# A nanobody against a Herpetosiphon Nudix hydrolase domain

A tyrosine on a strand of the target, a Nudix hydrolase domain-containing protein from Herpetosiphon, offers an aromatic surface amid neighbouring strands, loops and a helix. The binder at this site is a nanobody. All structures and binding effects described here come from computation rather than measurement.

Target sequence: MQQIPRHIVTVAGGVFNQAGEILLLQSPRGGWEFPGGQVEVGESLPKALAREIFEETGVYATIERLVGVSSNLALGSVNLDFRCLYQAGQLTTSAESLAVEWIEPSQAFNVVQRPAIRARLQTMLNPCPSVSYRAYSVASRELGAAYELHTEHNF

Starting nanobody: QVQLQESGGGLVQAGGSLRLSCAVSGSSFSKYLVGWYRQAPGKQREFVASITGGGITGYRDSVKGRFTISRDNAKNTVYLQMNSLKPEDTAVYYCNAKLLEEIYLGDAPQYWGQGTQVTVSS

Numbering is sequential along each chain, not by an antibody scheme. Mutations are always in the binder. Each variant is built on and compared with the incumbent, the best design so far, which is initially the starting nanobody.

## 1. S50M and G106R

With S50M and G106R, the binder is expected to bind about as tightly. In CDR2, methionine gives up serine's hydrogen bond to the backbone of target Q87. In CDR3, arginine only grazes target T62, I63 and E64. Binder Y104 gains packing against target I63, and binder D61 no longer sits near the like-charged target E21, perhaps offsetting the loss. The incumbent stays.

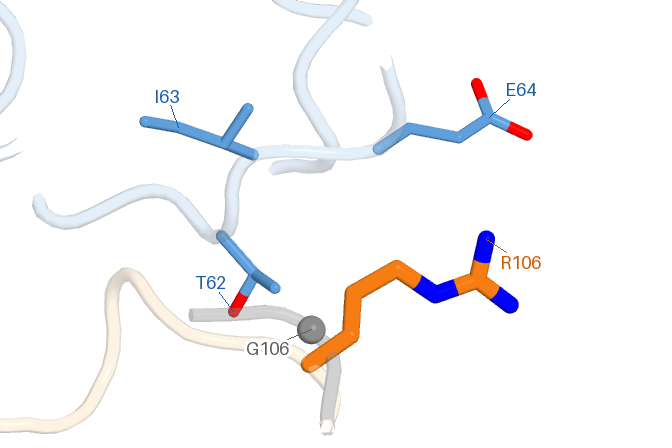
G106R beside target T62, I63 and E64, with the old side chain gray, the new one orange and target residues blue. Only one of the repeated predictions is pictured each time, with dashes for its possible hydrogen bonds; the text follows the consensus of the predictions, so the two can differ.

## 2. L100P and Y104A

Following L100P and Y104A, the complex shows essentially unchanged predicted binding. These CDR3 mutations shift the pose. Proline keeps leucine's contact with target Y60 and adds target F54. Alanine loses tyrosine's packing on the target helix at P46, K47 and A50, but rests against target I63 and keeps the backbone hydrogen bond to it. CDR1 gains contacts while CDR2 loses some, suggesting an even trade. Neither mutation is kept.

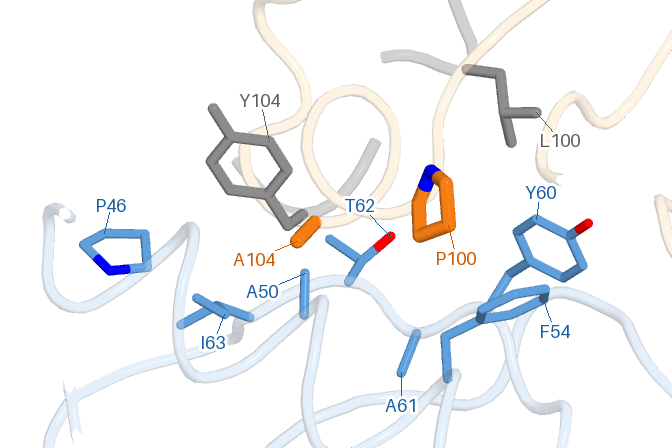
Y104A and L100P with target P46, A50, F54, Y60 and I63.

## 3. Y104G

The predicted verdict on Y104G is reduced binding, and it is dropped. No reliable pose emerges. Glycine removes the ring that lies against the target helix, and its flexibility may also loosen the backbone pairing with target I63.

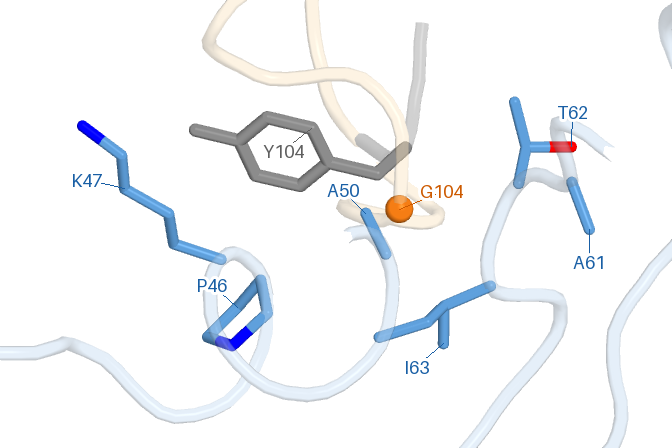
Y104G with target P46, K47, A50 and I63.

## 4. L100F and Y104F

With L100F and Y104F, the modelled complex seems more loosely bound, so the incumbent stands. One mutation enlarges the side chain against target Y60, while the other removes the hydroxyl from the ring against the helix. The pose is uncertain, and this pair alone cannot show which is responsible.

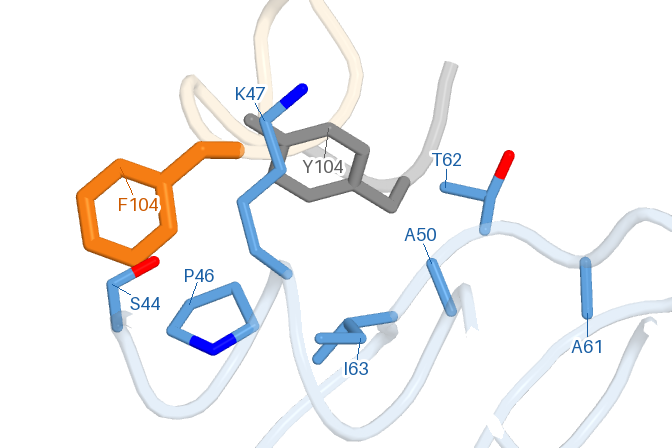
Y104F, laid onto the incumbent's pose, near target P46, K47 and A50.

## 5. Y104D

With Y104D, the binder is expected to bind less tightly. Aspartate might seem a partner for target K47, but no dependable pose results. A short, charged side chain is probably a poor cover for the nonpolar target P46 and A50. Tyrosine stays.

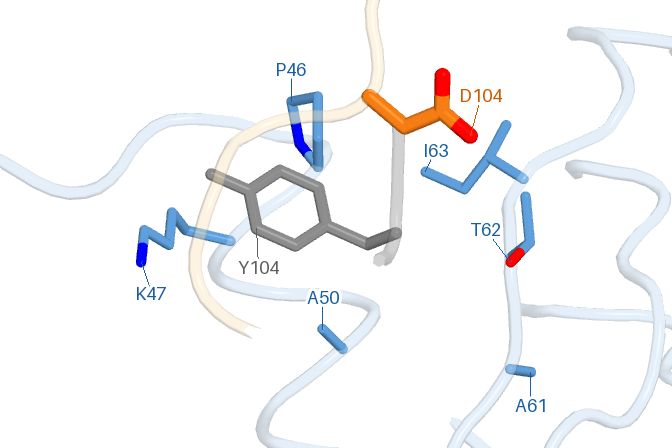
Y104D, laid onto the incumbent's pose, near target P46, K47 and A50.

## 6. K98L and G106N

Following K98L and G106N, the complex shows impaired predicted binding, and both are discarded. In CDR3, leucine cannot reproduce lysine's hydrogen bond to target Q87, while asparagine adds bulk near target T62 and I63. The lost bond is a plausible cause, but the pose is unresolved and the effects cannot be separated.

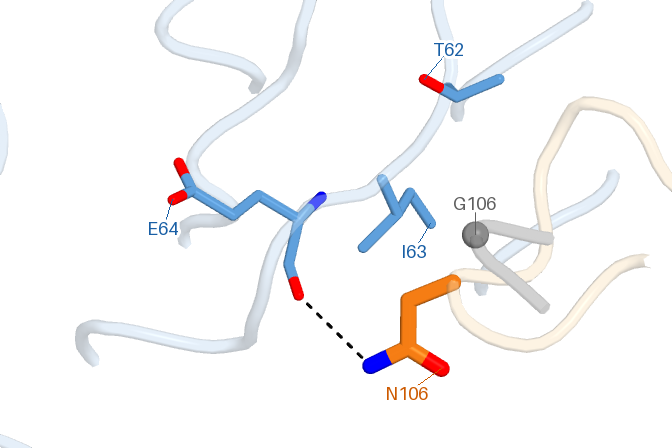
G106N beside target T62, I63 and E64.

## 7. L100E

The computed verdict on L100E is reduced binding, with no trustworthy pose. Leucine offers target Y60 a nonpolar surface, whereas glutamate would probably have to shed water to lie there, with little in return. The incumbent holds.

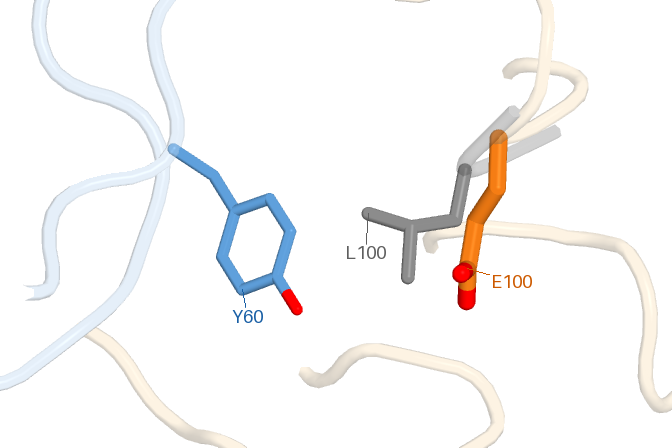
L100E beside target Y60.

## 8. T57D and Y59G

With T57D and Y59G, the modelled complex seems more tightly bound. In CDR2, aspartate still hydrogen-bonds to target Q90, but threonine's backbone bonds with target G89 and Q90 are absent. Glycine, like the tyrosine before it, only brushes target Y86. Binder R60 also loses its hydrogen bond to target Q18. These contacts do not explain the gain, but the variant becomes the incumbent.

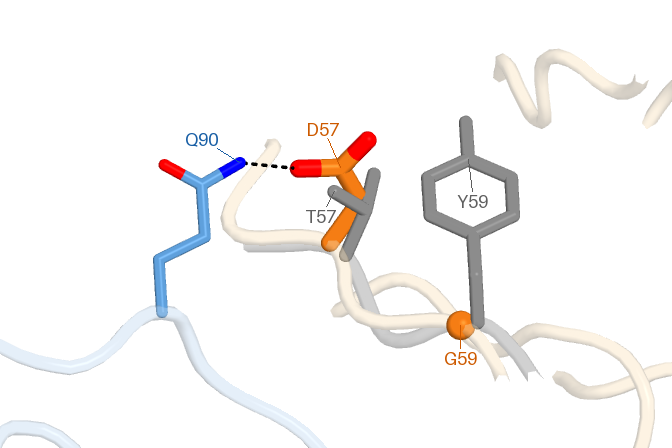
T57D and Y59G with target Q90.

## 9. L100I and L105I

With L100I and L105I, the binder is expected to bind less tightly, and no convincing pose is found. Binder L100 rests on target Y60, while L105 skims target P46, T62 and I63. Isoleucine is similarly nonpolar but branches closer to the backbone, which may distort CDR3 at either position. Both leucines stay.

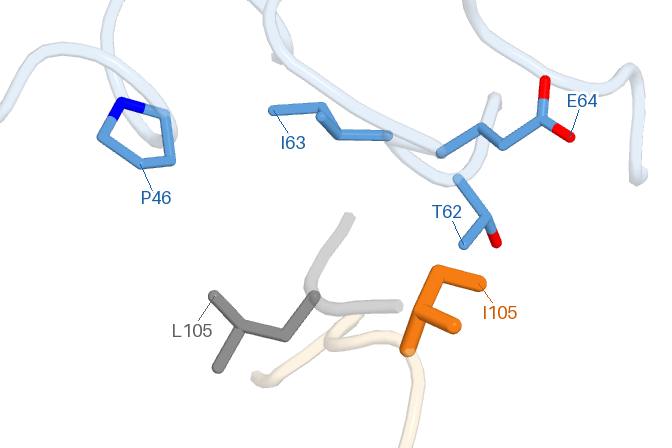
L105I, laid onto the incumbent's pose, near target P46, T62 and I63.

## 10. S50Y and Y104S

Following S50Y and Y104S, the complex shows severely impaired predicted binding. Tyrosine puts a large ring where serine bonds to the backbone of target Q87, and the new serine is too small to cover the target helix. Crowding, lost packing or both could be responsible, though the pose is too uncertain to tell. The pair is dropped.

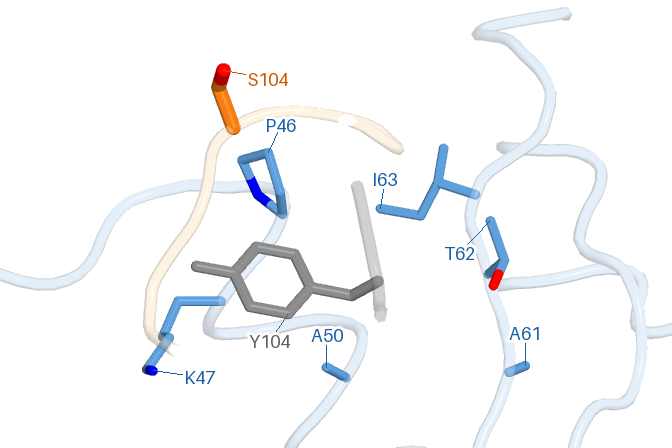
Y104S, laid onto the incumbent's pose, near target P46, K47 and A50.

## 11. L33Q

The predicted verdict on L33Q is greatly reduced binding, without a settled pose. In the incumbent, this CDR1 leucine lies against target Q87 and A88. Glutamine may bury a polar amide where nonpolar contact fits better. Leucine is retained.

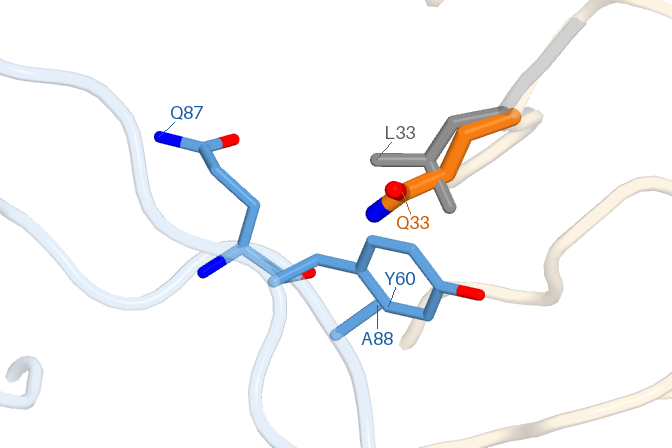
L33Q, laid onto the incumbent's pose, near target Y60, Q87 and A88.

## 12. L100F

With L100F, the modelled complex seems more tightly bound, and this variant becomes the incumbent. The partner is still target Y60, but an aromatic ring probably meets it more broadly than leucine does. This points to Y104F as the liability in variant 4, although the background has since changed.

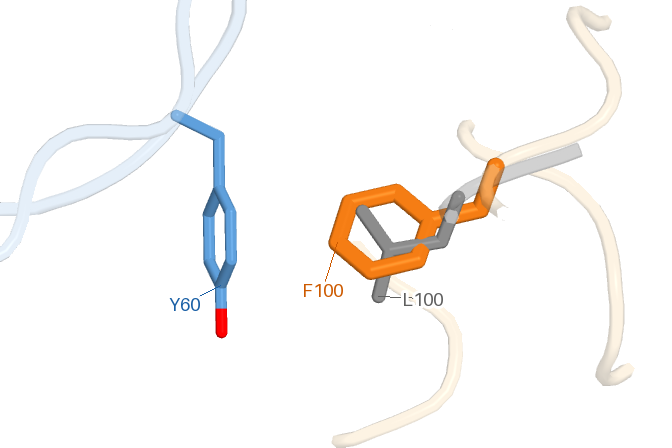
L100F beside target Y60.

## 13. K98Y and F100I

With K98Y and F100I, the binder is expected to bind much less tightly, so the incumbent is unchanged. The pair replaces both the lysine that bonds to target Q87 and the ring against target Y60. No reliable pose emerges, and either loss could contribute.

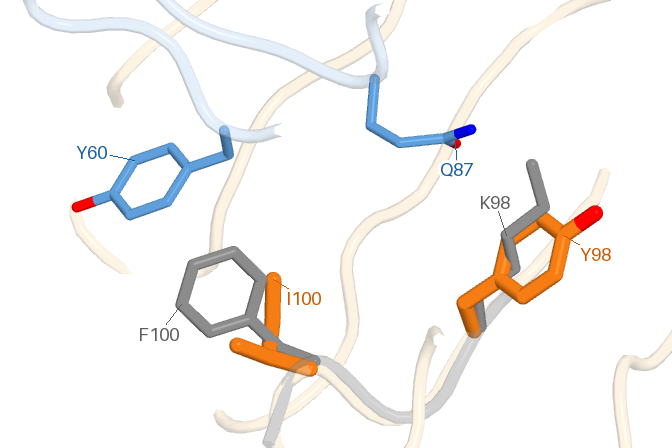
K98Y and F100I, laid onto the incumbent's pose, near target Q87 and Y60.

## 14. S50T and G106A

Following S50T and G106A, the complex shows improved predicted binding. Threonine keeps a hydroxyl and the hydrogen bond to the backbone of target Q87. Alanine lightly touches target T62, I63 and now E64, and may stiffen CDR3. Binder F47, in the framework, gains packing against target Q18. Neither mutation can be credited alone, and both enter the incumbent.

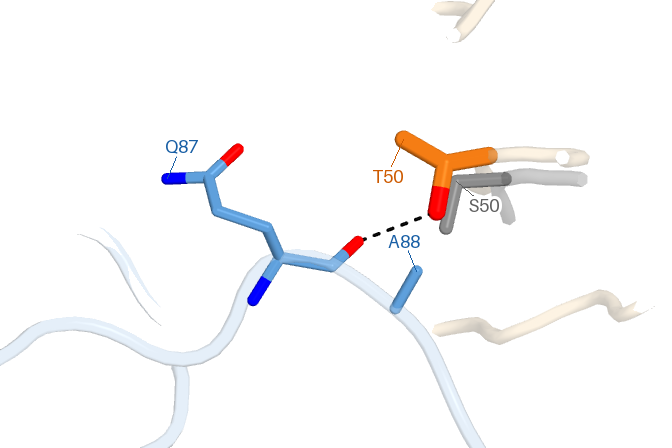
S50T beside target Q87 and A88.

## 15. I103D and Y104I

The computed verdict on I103D and Y104I is sharply reduced binding, with no dependable pose. These CDR3 positions use their backbones to hydrogen-bond with target T62 and I63. Adding a charge and removing the neighbouring ring may disturb both that pairing and the packing on the helix. Neither is kept.

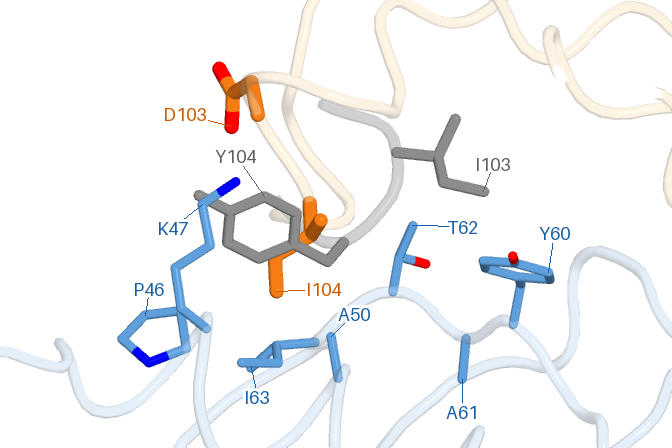
I103D and Y104I with target P46, K47, A50, T62 and I63.

## 16. G58R

With G58R, the modelled complex seems far more loosely bound, and its pose is unclear. This CDR2 glycine makes only glancing contact with target Y86. There may be no room for arginine, or the binder may need glycine's backbone freedom. Glycine stays.

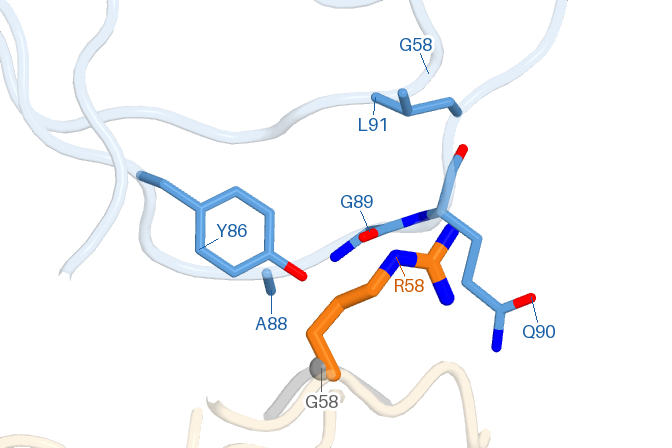
G58R, laid onto the incumbent's pose, near target Y86, A88, G89 and Q90.

## 17. T50S and G54N

With T50S and G54N, the binder is expected to bind more tightly. The restored serine keeps the hydrogen bond to the backbone of target Q87. Binder position 54, in CDR2, has no persistent target contact as either glycine or asparagine. Binder L33 regains packing against target Q87 and A88, suggesting an indirect benefit from one or both mutations. This variant becomes the incumbent.

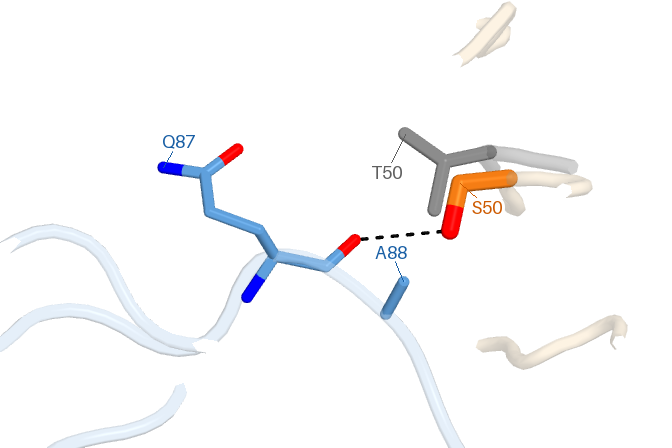
T50S beside target Q87 and A88.

## 18. G59A and Y104F

Following G59A and Y104F, the complex shows impaired predicted binding. Alanine still only brushes target Y86. Phenylalanine keeps the backbone bond to target I63 and the packing on P46 and K47, but loses A50. Binder D57 loses a backbone hydrogen bond to target Q90, while binder R45 gains one to target Q18 and binder I56 gains packing on target F54 and Y60. Y104F is again suspect, though not isolated. The incumbent stands.

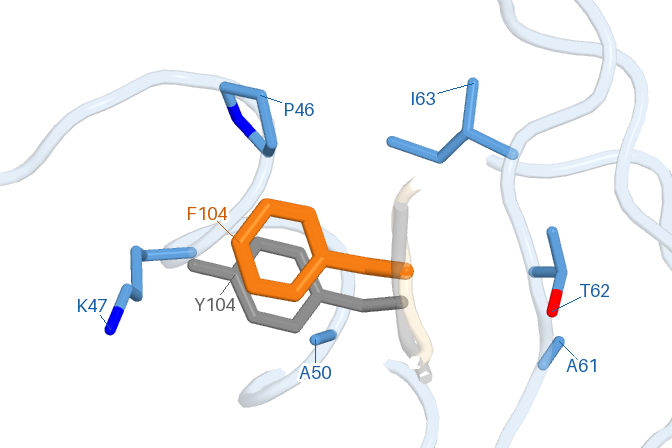
Y104F with target P46, K47, A50 and I63.

## The resulting design

Variant 17 is the best overall, carrying G54N, T57D, Y59G, L100F and G106A. It is predicted to bind far better than the starting nanobody, with moderate confidence in its interface.

Final nanobody: QVQLQESGGGLVQAGGSLRLSCAVSGSSFSKYLVGWYRQAPGKQREFVASITGNGIDGGRDSVKGRFTISRDNAKNTVYLQMNSLKPEDTAVYYCNAKLFEEIYLADAPQYWGQGTQVTVSS

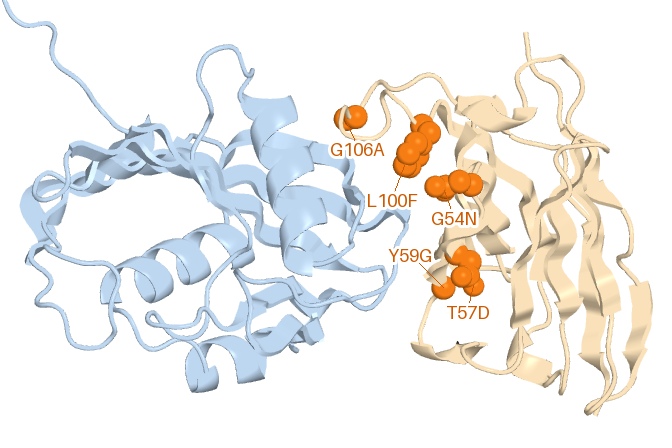
The whole final complex, with the target pale blue, the binder pale orange and side chains that differ from the start as orange spheres.

## What this target wants

The predictions favor nonpolar contact with target Y60, supplied by binder F100 and I103. Phenylalanine is the best residue tried at binder position 100. They also favor binder Y104, whose ring covers target P46, K47 and A50 while its backbone pairs with I63. Only alanine, combined with L100P in a shifted pose, replaces it without a predicted loss.

Around target Q87, the favored binder residues are a nonpolar L33, a hydrogen-bonding K98 and a small hydroxyl-bearing residue at position 50. Binder D57 bonds to target Q90, and binder E46 and F47 rest against target Q18. Binder D61 remains near the like-charged target E21, a possible weakness that no mutation tests directly.

The predictions argue against acidic side chains at binder positions 100 and 104, glycine at 104, a polar amide at 33 and a bulky, charged replacement for the glycine at 58.